The target is a nucleoside phosphorylase domain-containing protein from an Ignavibacteria bacterium, possibly just one domain of it. Its binding site is a face of beta strands bordered by loops and a helical segment, which a 70-residue minibinder meets with its N-terminal loop and first helix. All structures and changes in binding here come from computation, not experiment.

Target sequence: MAILISSAMTLSIAEYIKTANLITGRNQFLQKGRIQVIALGSAIGMNLSLSIGGVPLCDDLALPFIGTTGGMNVKDHVVVDQVIAGGTAEMYLRNTSAGALTTDYAVYFTPM

Starting binder sequence: SNFVAEVDTEEDLEELMELHSYMFKFMRKVRANGGKITQELLDEVWREVREAGFSDLMIEILREMLEEIQ

The two are predicted to dock like this:
């Protein structure tokens, strides 16, 4: 059984800003399981960081991005897919560009 | 989050993740249209999803997602 633990569409992030933790509340505290993240930036320059229990799964990973046209391939949007031992989840987006960007993302967790 | 939060199988999860990709595309088009959801945009996302051959479960989830944002 997979659970959506965090998501946003067209989340606006100002130039050079790093977000607060995007996984909040009870969803921060994960048991052993599989975590999967799909994510897209509006343009080049959005980076993702994710750690579980102090273990980084990615650190300033440059996100895929697409224009307003063309096809989408879900495989290109899966940026994290790992089994984790559990712990406190920390996820951040950082805009490395000189202009505001938006990001779409969804985080799914499957307890094991 | 406004989305349906649980599915029971890996197959349903993979399909739901793909459905989310279609929603990401739709919402970027809405934002490019000044945040305005038009019938033309709605007809387009429904056509794309029907042509992709999503399960009945995913069709119902899309309906719920679209109701939440309108």
């Amino acid at each position: 059984m997979a659970i959506l633990i965090s998501s946003a569409m067209t989340l606006s992030i100002a130039e050079y800003i790093k977000t607060a933790n995007l996984i909040t509340g009870r969803n921060q505290f994960l048991q052993k399981g599989r975590i999967q993240v799909i994510a897209l930036g509006s343009a080049i320059g959005m980076n993702l960081s994710l750690s579980i229990g102090g273990v980084p799964l990615c650190d300033d990973l440059a996100l895929p991005f697409i224009g307003t046209t063309g096809g989408m391939n879900v495989k290109d949007h899966v940026v994290v897919d790992q089994v984790i031992a559990g712990g406190t989840a920390e996820m951040y987006l950082r805009n490395t560009s000189a202009g505001a960007l938006t990001t779409d993302y969804a985080v799914y967790f499957t307890p094991m | 989050s406004n989305f349906v939060a649980e599915v029971d199988t890996e197959e349903d999860l993979e399909e739901l993740m793909e459905l989310h990709s279609y929603m990401f595309k739709f919402m970027r088009k809405v934002r490019a249209n000044g945040g305005k959801i038009t019938q033309e945009l709605l007809d387009e996302v429904w056509r794309e999803v029907r042509e992709a051959g999503f399960s009945d479960l995913m069709i119902e989830i899309l309906r719920e997602m679209l109701e939440e944002i309108q």

Substitutions are always in the binder. Each mutant is built on the baseline, the best design so far, and compared with it.

What happens with Val4Ile and Leu13Gly together?

Result: Computed binding goes down, and the mutant cannot be placed reliably. In the baseline, loop residue Val4 only grazes target Leu4, while Leu13 in the first helix rests against target Ala2 and Tyr108. Glycine removes that side chain and tends to loosen helices, a plausible cost, though the substitutions are not tested separately.

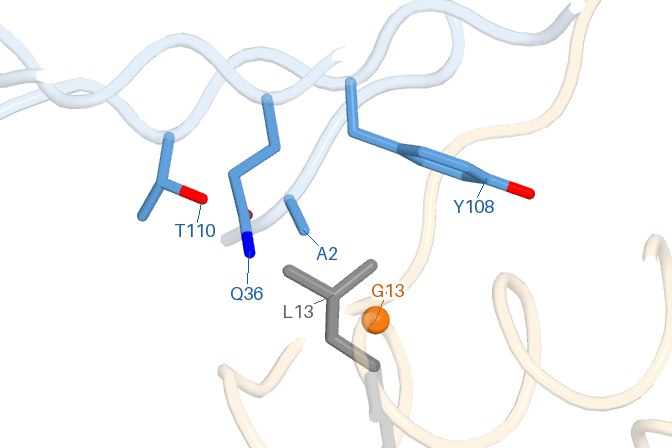
Leu13Gly near target Ala2 and Tyr108, with the old side chain in gray, the new in orange and target residues in blue. Only one of the repeated predictions is pictured each time, with dashes for its possible hydrogen bonds; some don't hold up in repeat predictions, and the text doesn't count them.

How do Ala5Gly and Leu13Gln fare?

Result: The pair is computed to be unfavorable, and its binding mode is uncertain. Baseline Ala5 forms a backbone hydrogen bond with target Leu4. Glycine may make this loop too flexible, or polar glutamine may suit the hydrophobic contact at position 13 poorly.

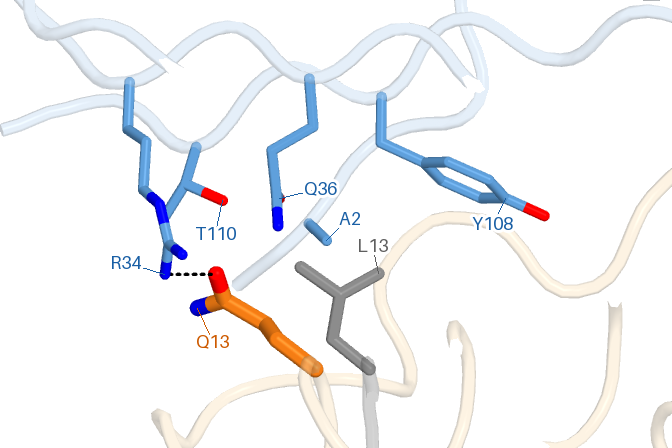
Leu13Gln near target Ala2, Gln36 and Tyr108.

What about Met23Ile with Phe24Leu?

Result: Computed binding goes down sharply, with no dependable pose. Both original helix residues touch target Met9, and Phe24 also reaches target Ile38, Leu40, Asp104 and Tyr105. Leucine may fill that space less well than a ring, but Met23Ile could also contribute.

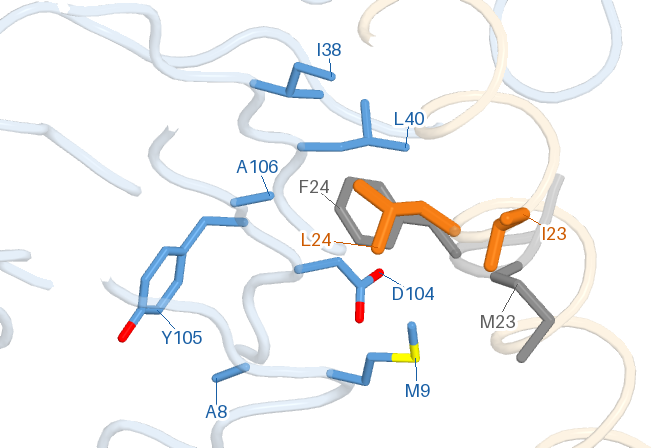
Met23Ile and Phe24Leu near target Met9, Ile38 and Tyr105.

What does Met17Val do?

Result: It is computed to be unfavorable, and the model does not settle on a pose. Met17 extends from the helix to target Gln36 and Tyr108. Valine is shorter and less suited to helices, so it probably cannot bridge the same gap.

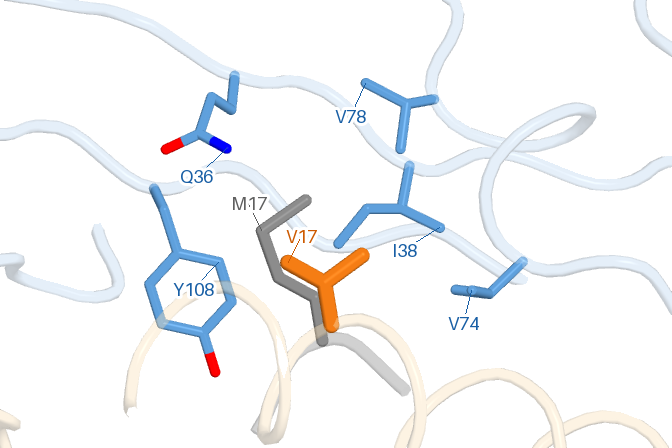
Met17Val near target Gln36, Ile38 and Tyr108.

What is the effect of Phe3Tyr?

Result: Computed binding is essentially unchanged, and the baseline stays. Phe3 lies against target Leu4 and Met9, whereas tyrosine keeps no consistent contact. This loop contact therefore seems to contribute little.

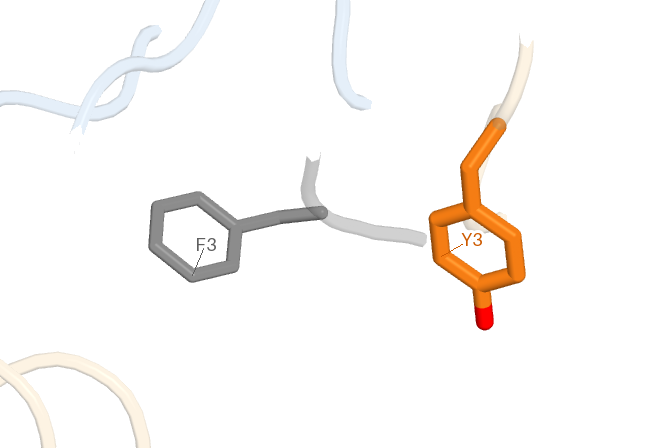
Phe3Tyr, with the old binder overlaid on the new pose and no target residue near enough to draw.

How does the binder respond to Ala5Pro and Lys25Tyr?

Result: Computed binding goes up, and both substitutions enter the baseline. Helix residue Lys25 touched target Met72; tyrosine adds target Ile66 and Gly71 and hydrogen-bonds to the backbone of target Gly70. The backbone bonds from binder positions 5 and 7 are lost, though proline may stiffen the loop. Either substitution could be responsible for the gain.

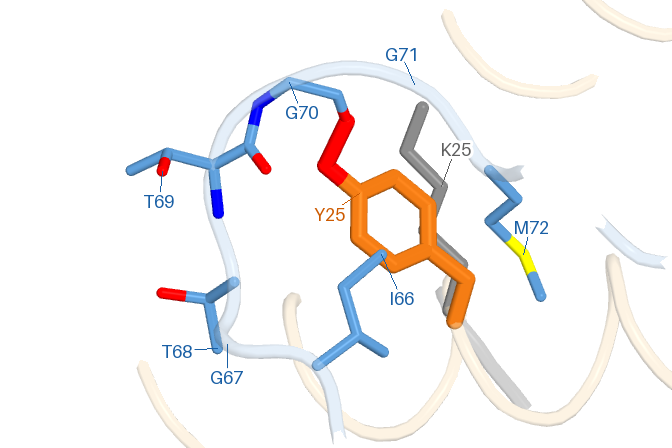
Lys25Tyr beside the target loop from Ile66 to Met72.

What follows from Tyr25Leu?

Result: The substitution is computed to be unfavorable. Leucine gives up tyrosine's packing and hydrogen bond, only brushing target Leu40, Met72, Val74 and His77. A branched, wholly nonpolar side chain may be a poor match for this edge of the site.

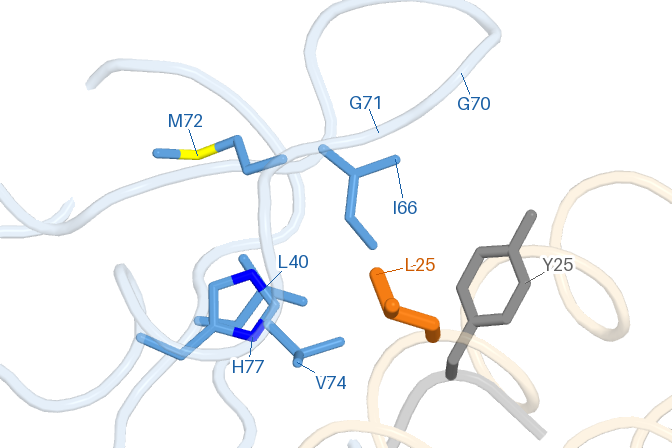
Tyr25Leu near target Ile66, Gly70 and Met72.

What comes of combining Phe24Leu and Arg31Leu?

Result: Computed binding goes down steeply, and the placement is unreliable. The mutant replaces both the central ring and a helix arginine that touches target Thr10. Phe24Leu is shared with the earlier Met23Ile mutant, which casts suspicion on it without isolating it.

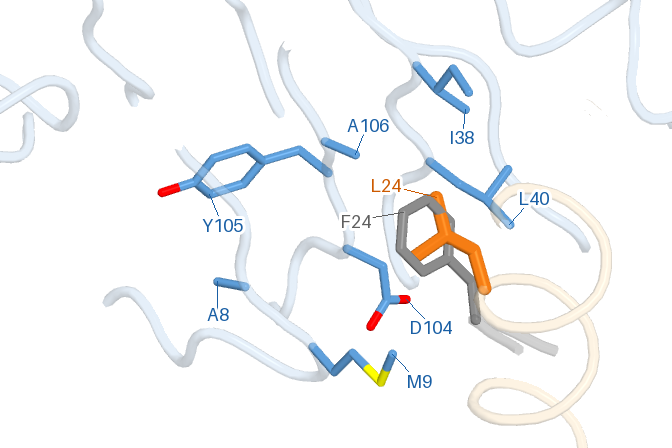
Phe24Leu near target Met9, Ile38 and Tyr105.

How does Leu16Val compare?

Result: Computed binding goes down. Both side chains touch target Tyr108 from the helix, but binder Met17 loses its contact with target Ile38. Valine's shorter reach or lower helix propensity may disturb the neighboring packing.

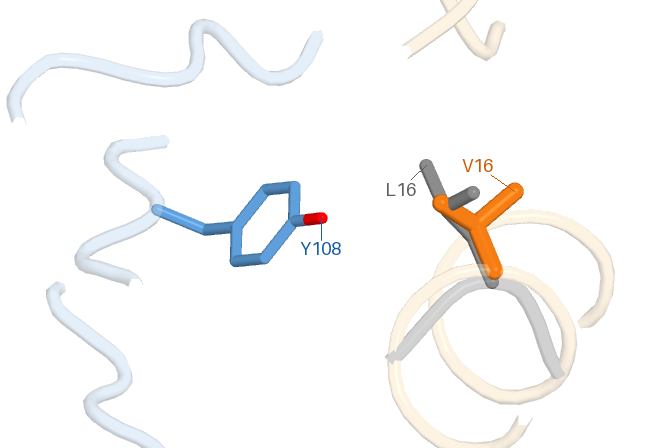
Leu16Val beside target Tyr108.

What do Ser21Ile and Phe54Ala do together?

Result: They are computed to be strongly favorable, and both join the baseline. Helix residue Ser21 only skimmed target Ile38, Met72, Val74 and His77, while isoleucine fits snugly against them. Binder Met17 also gains target Val74, and Phe24 gains target Leu40. Filling this largely hydrophobic patch is the likely explanation, since loop position 54 has no lasting target contact before or after, but an indirect effect of Phe54Ala remains possible.

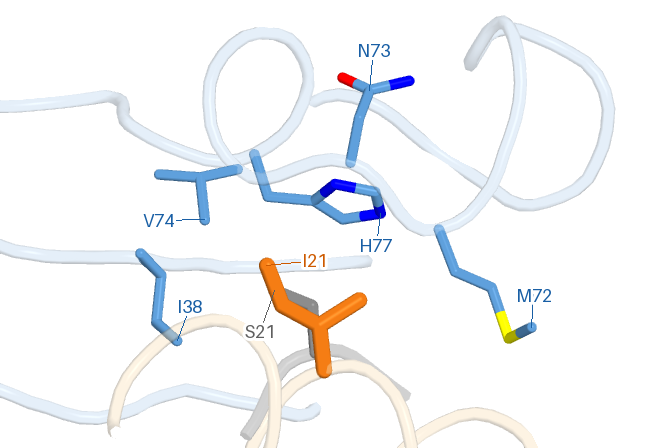
Ser21Ile among target Ile38, Met72, Val74 and His77.

What happens with Arg28Tyr?

Result: Computed binding goes down by a wide margin. From the helix, Arg28 forms a salt bridge with target Asp104, hydrogen-bonds to target Thr102, and touches target Thr10, Ser42 and Ile66. Tyrosine keeps only Ile66, suggesting that a neutral ring cannot replace this charged network.

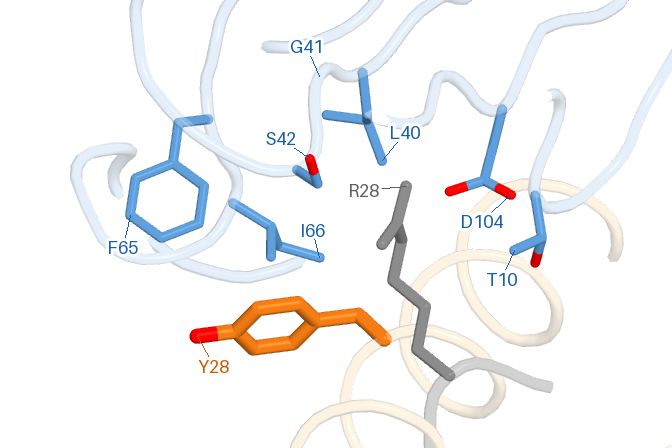
Arg28Tyr near target Thr10, Ile66 and Asp104.

What about Arg28Trp with Arg31Ile?

Result: The pair is computed to be very unfavorable. Tryptophan lies against target Ser42 and Ile66, and isoleucine sits closer to target Thr10 than Arg31 did. That packing apparently cannot offset the lost bonds to target Thr102 and Asp104, though Arg31Ile may carry its own cost.

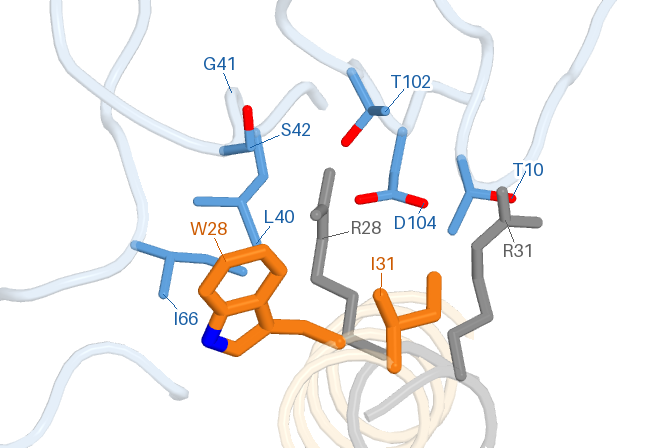
Arg28Trp and Arg31Ile near target Thr10, Thr102 and Asp104.

How do Leu13Phe and Arg28Lys fare?

Result: Computed binding goes down markedly, and no trustworthy pose emerges. Lysine keeps the charge but lacks arginine's broad hydrogen-bonding group, while phenylalanine may crowd target Ala2 and Tyr108. Their effects cannot be separated.

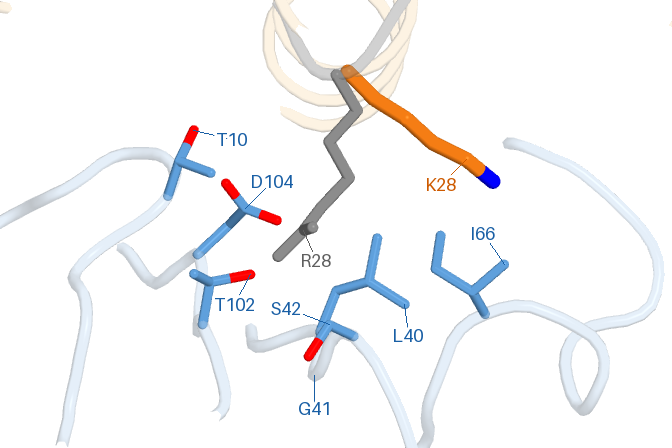
Arg28Lys near target Thr102 and Asp104, with the mutant overlaid on the baseline's pose.

What does Phe24Leu do alone?

Result: It is computed to be strongly unfavorable. Leucine still touches target Met9, Ile38, Leu40 and Asp104 but misses Tyr105, and binder Leu13 loses target Ala2 and Tyr108. The ring seems to help seat the whole helix, and its removal could account for both earlier Phe24Leu outcomes.

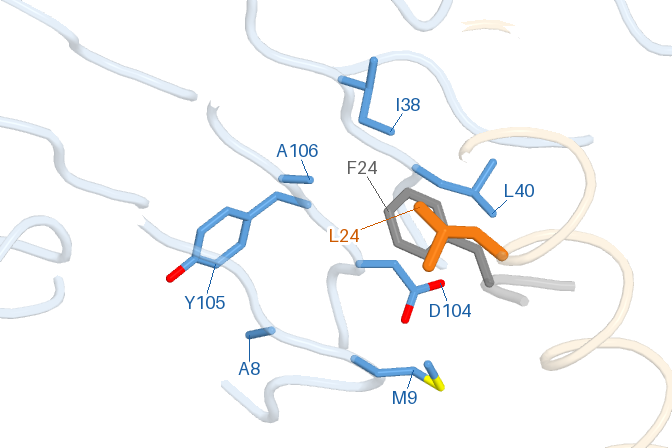
Phe24Leu among target Met9, Ile38, Leu40 and Tyr105.

What is the effect of Ile21Pro?

Result: Computed binding goes down sharply, leaving the pose in doubt. Proline removes the isoleucine that filled the patch around target Ile38 and Val74. Lacking a backbone amide hydrogen, it probably also distorts the binding helix.

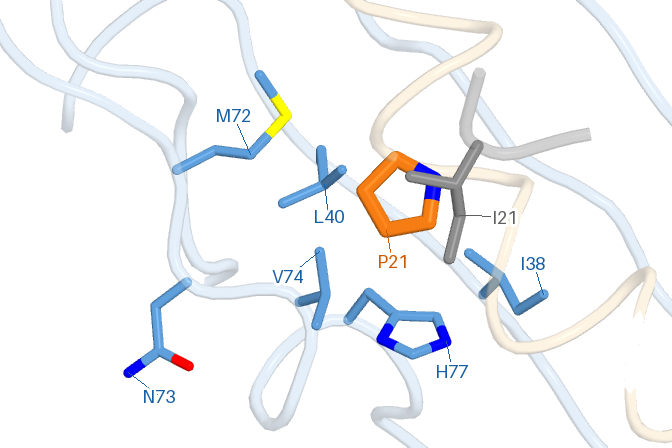
Ile21Pro near target Ile38, Met72, Val74 and His77.

What follows from Met17Lys and Ile21Ser?

Result: Together they are computed to be highly unfavorable. Lysine hydrogen-bonds to target Gln36 and still touches target Tyr108, while serine bonds to the backbone of target Met72 and touches target Val74. Neither reaches target Ile38, however. The new polar bonds appear to be a poor trade for hydrophobic packing, though each substitution's share is unknown.

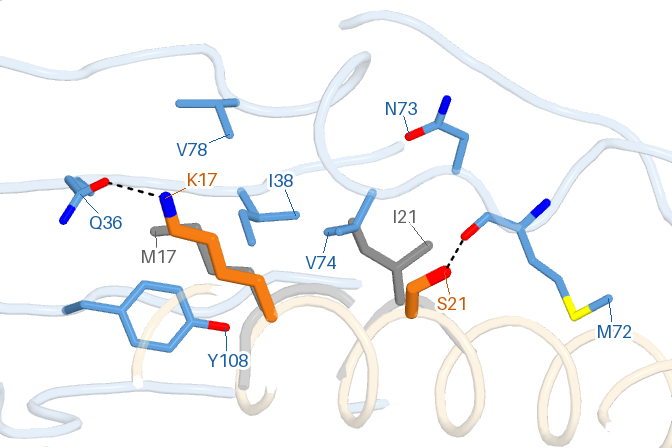
Met17Lys and Ile21Ser near target Gln36, Ile38 and Met72.

How does Arg28Asn compare?

Result: Computed binding goes down substantially. Asparagine touches target Ile66 and hydrogen-bonds to target Asp104, but the salt bridge and the bonds to target Thr102 disappear. A short, neutral polar group seems insufficient here.

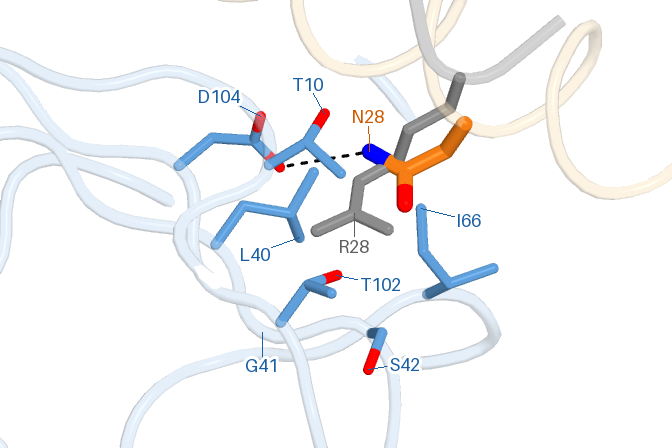
Arg28Asn near target Ile66, Thr102 and Asp104.

What does Tyr25Lys do?

Result: Computed binding goes up, and the restored lysine is kept. In this baseline, tyrosine touched target Leu40, Ile66, Met72 and His77 and hydrogen-bonded to target Thr69 and His77; lysine touches only Met72. The contacts do not explain the gain. The earlier improvement may have owed more to Ala5Pro, although Tyr25 could behave differently once Ile21 is present.

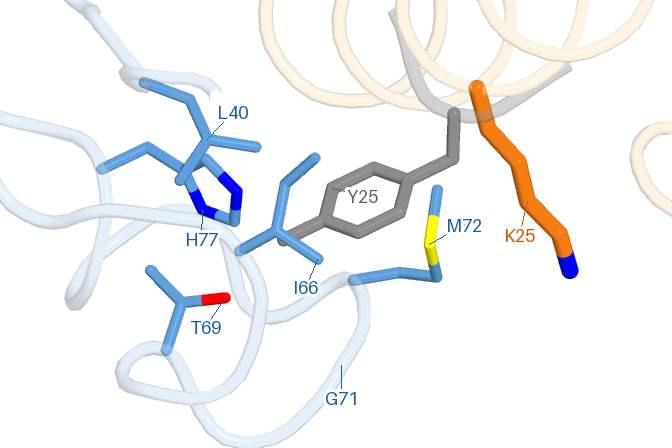
Tyr25Lys near target Thr69, Met72 and His77.

This last mutant is the best design overall. It differs from the start by Ala5Pro, Ser21Ile and Phe54Ala, with much better computed binding and a confidently modelled interface.

Final binder sequence: SNFVPEVDTEEDLEELMELHIYMFKFMRKVRANGGKITQELLDEVWREVREAGASDLMIEILREMLEEIQ

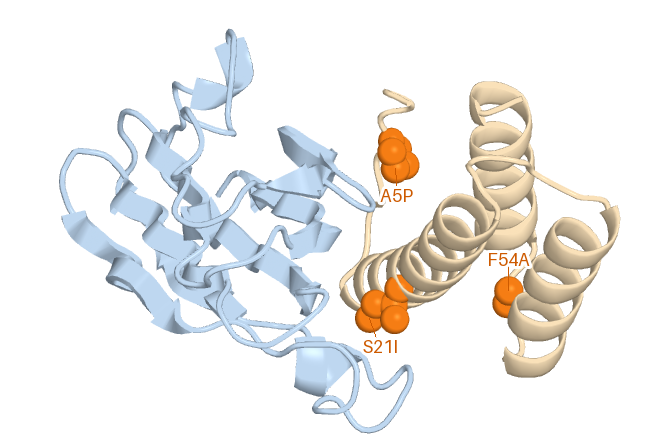
The final complex, with the target in pale blue, the binder in pale orange and side chains that differ from the start as orange spheres.

The predictions favor a binder whose first helix presents a hydrophobic face with a charged anchor. Position 24 wants phenylalanine against target Met9, Ile38 and Tyr105, and position 28 wants arginine paired with target Asp104. Isoleucine at 21 suits the patch formed by target Ile38, Met72, Val74 and His77. Methionine at 17 and leucine at 16 are favored near target Tyr108, as is leucine at 13, though that position changes only in double mutants.

At the edges, position 25 does best in the end with lysine, and position 3 accepts either phenylalanine or tyrosine. Pro5 and Ala54 belong to the best design, but neither is tested alone. The predictions argue against valine at 16 or 17, proline at 21, leucine at 24 or 25, neutral side chains at 28, and trading the central hydrophobic packing for hydrogen bonds.